# A minibinder against a Sigma-70 family factor from Frisingicoccus

A lone tryptophan, in a loop near the end of the chain, marks a mostly helical site on an RNA polymerase sigma factor of the Sigma-70 family from Frisingicoccus. The sequence used here may represent one domain of the protein.

Target: MNRENGKKLRLQQQKFMEKLISDTEQAVARMLFKMTSDKLLVEDVMIATWTTACQKVDILLCHENPHGWIMKAAKFHMLKELEKRQHIDEHEMLVLDKLETYMVQEAQIELELSETLKAYLNEDEYRAVILRYFYDTDYSDLAEYFHISESSARKRVNRAIHKLRKVSLDLWHE

Starting binder, 82 residues: SELERLKEMARETIRAAYENHFPLLANATPEQRKRFANLLVQAIAYAAEDFDDDEDDEEKIEKLKRILRQFAALIEELKAQN

None of these binders has been made or assayed; all structures and effects on binding are computed. Each design mutates the running best and is compared with it. The starting binder has no reliable pose on the target.

## Along the binder's first three helices

The first design carries p.Leu40Met in helix 3, where leucine has no assignable contacts. Its rank is about the same, and the mutation is set aside. Met40 rests against the target's Phe134, but exchanging one nonpolar side chain for another appears to add little.

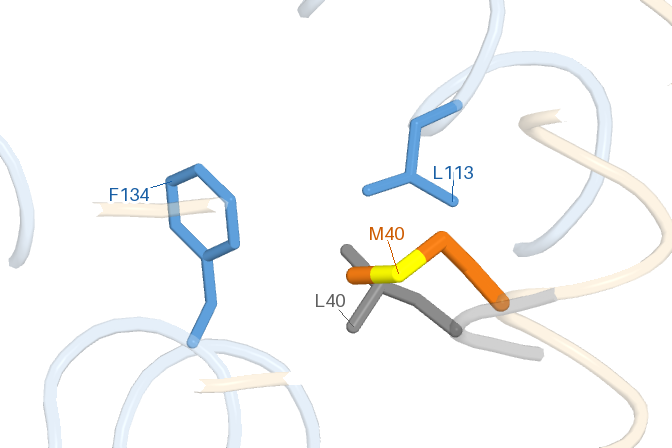
The p.Leu40Met site with target Leu113 and Phe134, showing the old side chain in gray, the new one in orange and target residues in blue. These views use one predicted model apiece and draw its polar contacts as dashes; the description keeps to bonds found in a majority of the models.

In helix 1, p.Glu19Asp shortens an acidic residue with no established partner. No change in affinity is expected. The pose remains uncertain, and the starting binder stays the running best.

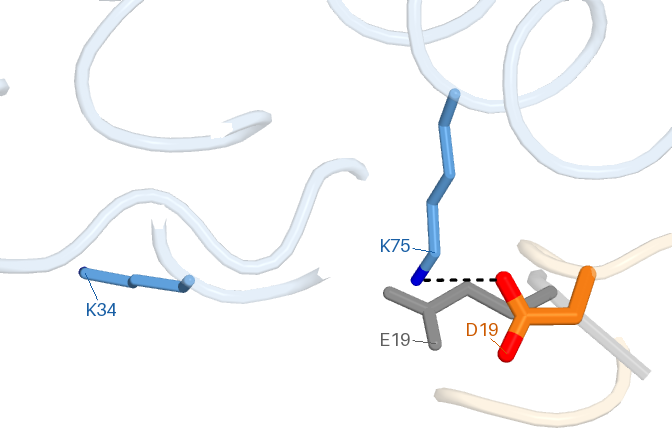
The p.Glu19Asp site with target Lys34 and Lys75.

Also in helix 1, p.Arg11Tyr replaces an arginine whose contacts are unknown. The design ranks level with the start and is not kept. Tyr11 finds no consistent partner on the target.

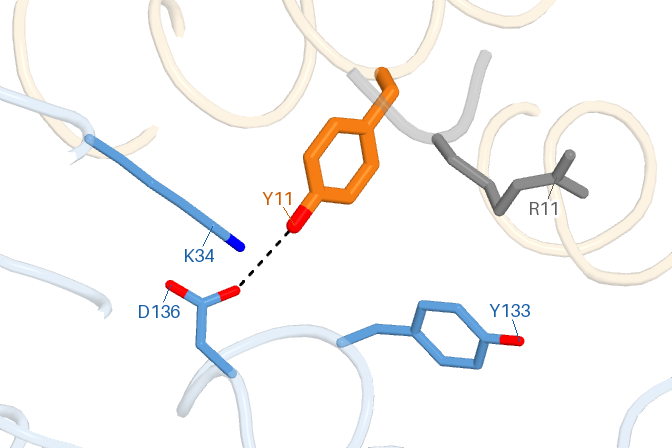
The p.Arg11Tyr site with target Lys34, Tyr133 and Asp136.

The mutation p.Gln42Glu puts a charge in helix 3, in place of a glutamine with no defined contacts. It is expected neither to help nor to hurt, and is dropped. Glu42 lies against the target's Leu171 and Trp172 and hydrogen-bonds to the latter, so visible contacts alone need not signal a gain.

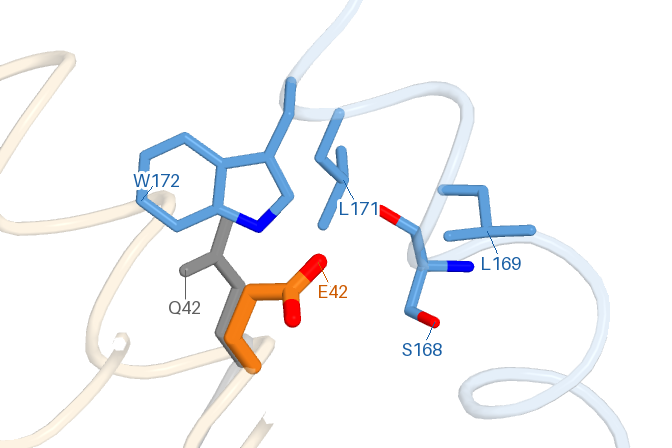
The p.Gln42Glu site with target Ser168, Leu169, Leu171 and Trp172.

In helix 2, p.Ala26Ser adds a hydroxyl to an alanine with no known partner. The ranking is essentially unchanged. The pose is still unresolved, and alanine stays.

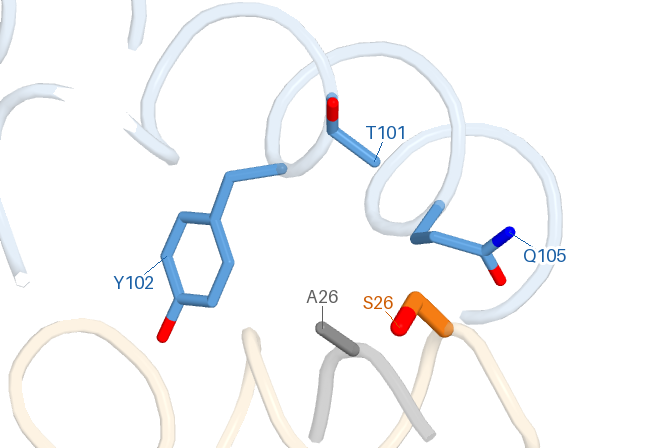
The p.Ala26Ser site with target Thr101, Tyr102 and Gln105.

With p.Tyr18Arg, helix 1 loses a tyrosine that likewise cannot be placed on the target. The modelled interface improves, and this design becomes the running best. Arg18 hydrogen-bonds to the backbone of the target's Phe134 and packs against Phe134 and Tyr135. Arginine can lay its long stem along aromatic rings while its tip donates to a carbonyl, which plausibly helps settle the pose.

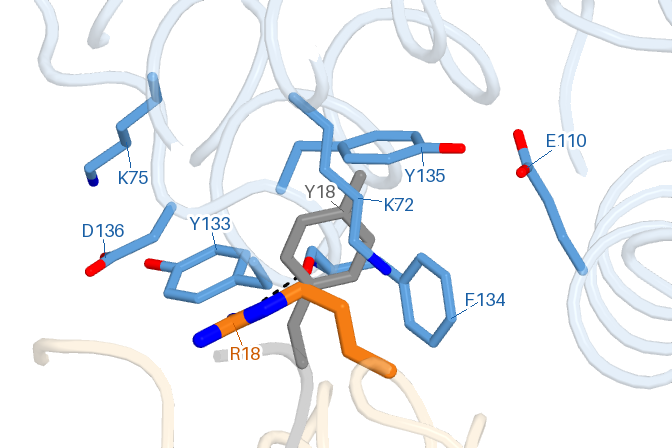
The p.Tyr18Arg site with target residues including Tyr133, Phe134, Tyr135 and Asp136.

## The helical face and its surroundings

The mutation p.Ala45Asp alters a helix 3 alanine that packs against the target's Leu164 and hydrogen-bonds through its backbone to Arg165. This design is expected to be a weaker binder and is discarded. It no longer docks reliably, probably because a carboxylate is costly to bury beside leucine, even with an arginine nearby.

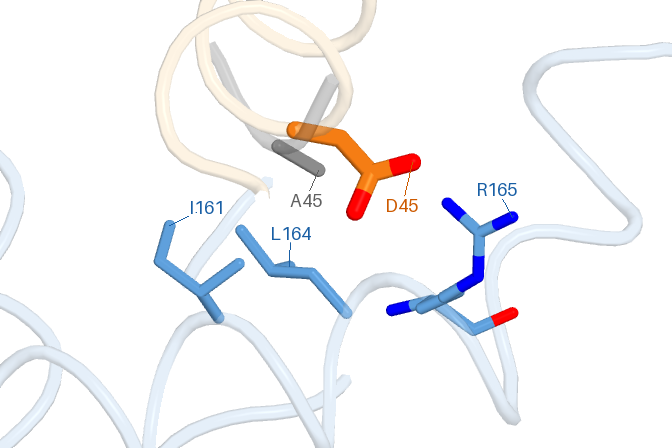
The p.Ala45Asp site with target Ile161, Leu164 and Arg165.

In helix 2, p.Leu25Phe enlarges a residue that rests on the target's Ile109. Predicted affinity holds steady, and leucine is retained. Phe25 meets the same isoleucine, suggesting that either hydrophobic side chain serves.

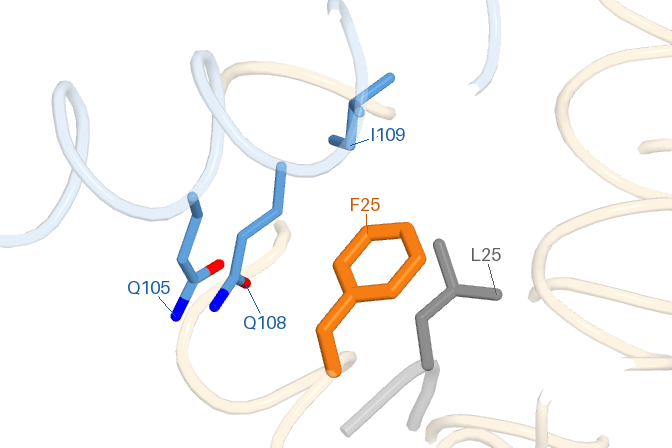
The p.Leu25Phe site with target Gln105, Gln108 and Ile109.

The helix 1 mutation p.Ala17Arg replaces an alanine that only grazes the target's Phe134. It ranks lower and is not carried forward. Arg17 makes no closer contact, while the binder's Asn20 and Ile44 lose their packing on the target's Tyr102 and Leu113, respectively. The larger side chain may shift the binder without gaining anything itself.

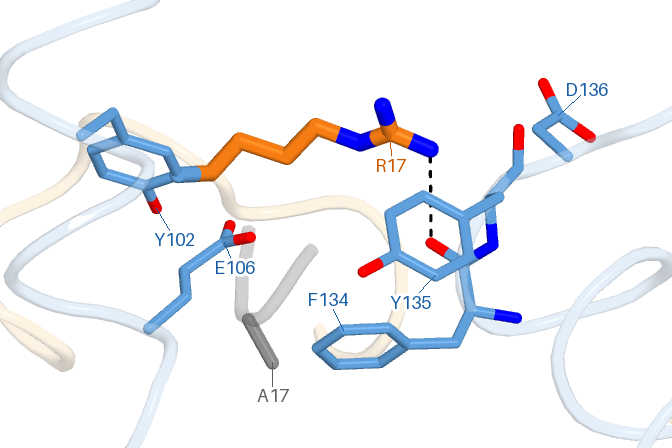
The p.Ala17Arg site with target residues including Tyr102, Glu106 and Phe134, the old binder superposed on the new pose.

The next design combines p.Val41His + p.Glu49Gln. Val41, in helix 3, packs against the target's Thr116, Leu117 and Leu164; Glu49, in the following loop, hydrogen-bonds to its Tyr133 and Tyr139. The modelled interface deteriorates, and the pair is rejected. No dependable pose remains. A polar ring may fit poorly among the leucines, or the lost charge may weaken the hydrogen bonds, but the two effects cannot be separated.

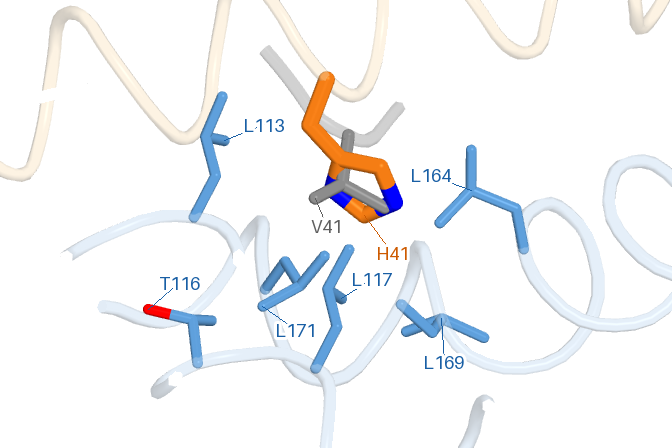
The p.Val41His site with target residues including Leu113, Thr116, Leu117 and Leu164.

In helix 1, p.Met9Glu replaces a methionine with no persistent target contact. The mutation is expected to enhance affinity and joins the running best. Glu9 also stays clear of the target. Elsewhere, the binder's Phe22 gains packing on the target's Glu106 and Ile109, and the binder's Leu40 on Phe134. The binder's Asn20 and Ile44 lose their packing on target Tyr102 and Leu113, and its Glu49 loses a hydrogen bond to target Tyr133. These mixed changes do not explain the gain.

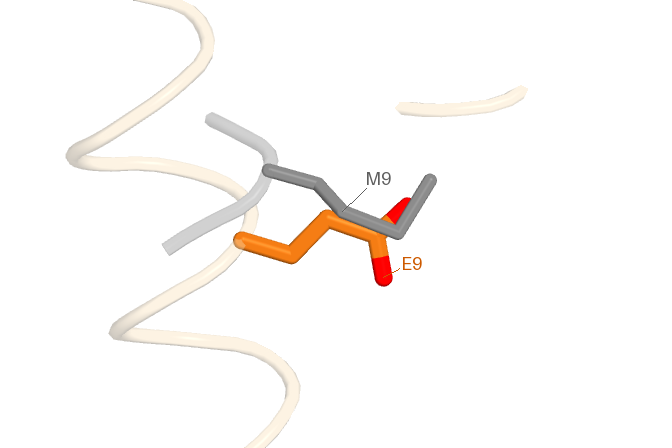
The p.Met9Glu site, with no target residue near enough to draw.

## The loop facing the target's Arg165

The mutation p.Asp53Trp removes a loop aspartate that forms a salt bridge with the target's Arg165. It is expected to hurt, so aspartate stays. Trp53 packs against the arginine instead. Among other shifts, the binder's Phe51 gains contact with that arginine, while its Tyr46 loses it and its Ile14 leaves the target's Phe134. Packing seems a poor substitute for charge pairing here.

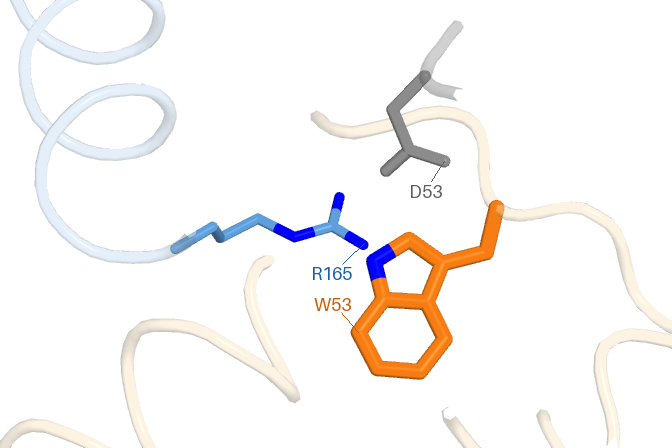
The p.Asp53Trp site with target Arg165, the old binder superposed on the new pose.

In p.Ala45Gly + p.Asp50Lys, both original residues engage the target's Arg165, Ala45 through a backbone hydrogen bond and Asp50 through a salt bridge. The design ranks lower, and neither mutation is kept. Gly45 preserves the hydrogen bond, but Lys50 merely brushes the target's Asn158, and the binder's Glu49 loses its backbone bond to target Tyr133. Charge reversal is a plausible cause, although glycine could also loosen helix 3.

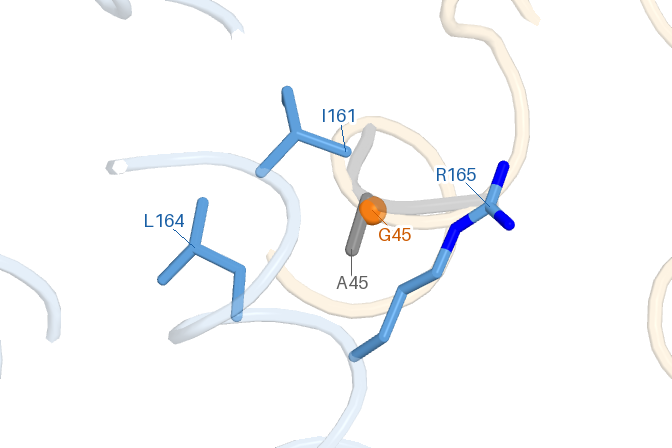
The p.Ala45Gly site with target Ile161, Leu164 and Arg165.

## The target's Ile109 patch and the binder's first helix

The pair p.Phe22Tyr + p.Ala37Ile changes a loop phenylalanine lying on the target's Glu106, Ile109 and Phe134, and a helix 3 alanine lying on its Glu112. The result is expected to be a stronger binder and becomes the running best. Tyr22 now packs against the target's Tyr102, Glu106 and Ile109, while Ile37 spans its Ile109, Glu112, Leu113 and Thr116. The binder's Arg33 also gains a salt bridge to target Glu112. Isoleucine may cover nonpolar surface that alanine cannot reach, but neither mutation can be credited alone.

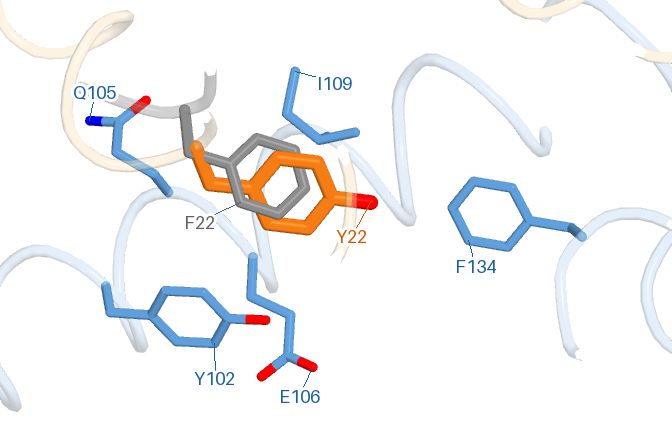
The p.Phe22Tyr site with target Tyr102, Gln105, Glu106, Ile109 and Phe134.

In helix 1, p.Thr13Ile replaces a threonine that makes no regular contact with the target. The design ranks higher and takes over as the running best. Ile13 has no steady partner either, yet the binder's Leu40, Val41 and Ile44 gain packing on the target's Leu113, Thr116 and Tyr133, respectively. The binder's Arg18 and Tyr22 lose contacts with target Tyr102, and its Glu19 no longer lies close to the like charge of target Glu64. Any benefit is presumably indirect, perhaps through packing within the binder.

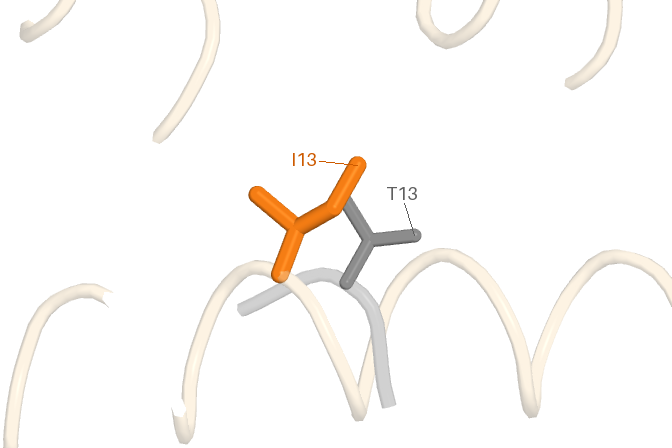
The p.Thr13Ile site, with no target residue near enough to draw.

## The rim at helices 2 and 4

In p.Leu25Phe + p.Lys60Glu, the original leucine now only skims the target's Gln105 and Ile109, and the helix 4 lysine sits near the like charge of its Arg165. The combination is expected to reduce affinity and is dropped. Phe25 just reaches the target's Gln105, while Glu60 forms a salt bridge with Arg165. That apparently favorable pairing leaves the loss unexplained. Phe25 was neutral earlier, but in a different background, so Glu60 cannot be singled out.

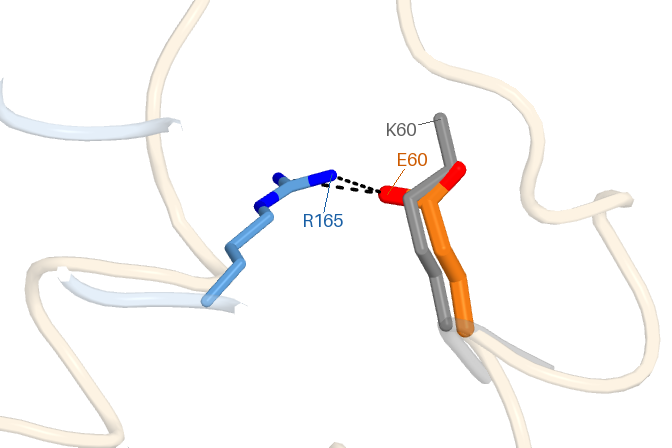
The p.Lys60Glu site with target Arg165.

Further along helix 4, p.Gln70Glu alters a glutamine in slight contact with the target's Trp172 and His173. The modelled interface is about as good as before, and glutamine is kept. Glu70 has no lasting contact, suggesting that this position contributes little.

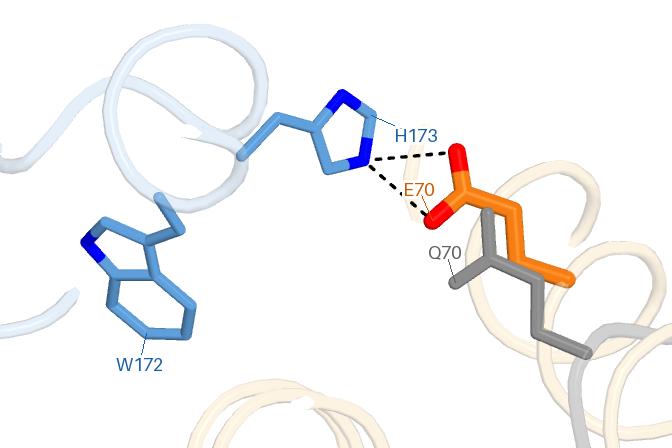
The p.Gln70Glu site with target Trp172 and His173.

## The assembled interface

The best design overall carries p.Met9Glu + p.Thr13Ile + p.Tyr18Arg + p.Phe22Tyr + p.Ala37Ile. It ranks far higher than the start, and its interface is predicted with confidence.

Final binder: SELERLKEEAREIIRAARENHYPLLANATPEQRKRFINLLVQAIAYAAEDFDDDEDDEEKIEKLKRILRQFAALIEELKAQN

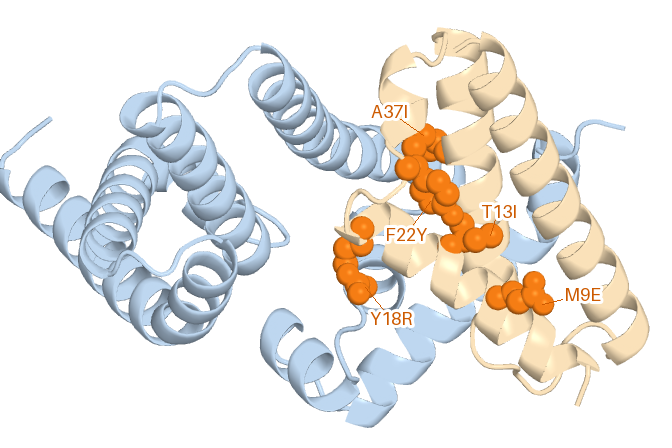
The final complex, with the target in pale blue, the binder in pale orange and side chains that differ from the start as orange spheres.

The predictions favor a nonpolar face on helix 3. The binder's Ile37, Leu40, Val41 and Ile44 cover the target's Ile109, Leu113, Thr116, Leu117 and Tyr133, and a small alanine at binder position 45 fits against target Leu164. Arginine at binder position 18 suits the backbone and rings around the target's Phe134 and Tyr135.

Around this core, the models favor an acidic loop. In the final complex, the binder's Glu49 pairs with the target's Arg132, and its Asp50 and Asp54 with Arg165. At the edges, the binder's Arg33 pairs with target Glu112, while its Gln42, Lys63, Arg66 and Ile67 pack against target Trp172. Glu9 and Ile13 in the binder are also favored, though neither contacts the target steadily.

The predictions argue against arginine at binder position 17, aspartate at 45 and tryptophan at 53. More tentatively, since these changes came in pairs, they disfavor histidine at 41, glycine at 45 and loss of the acids at 49 and 50. An added salt bridge to the target's Arg165 does not by itself ensure better predicted binding.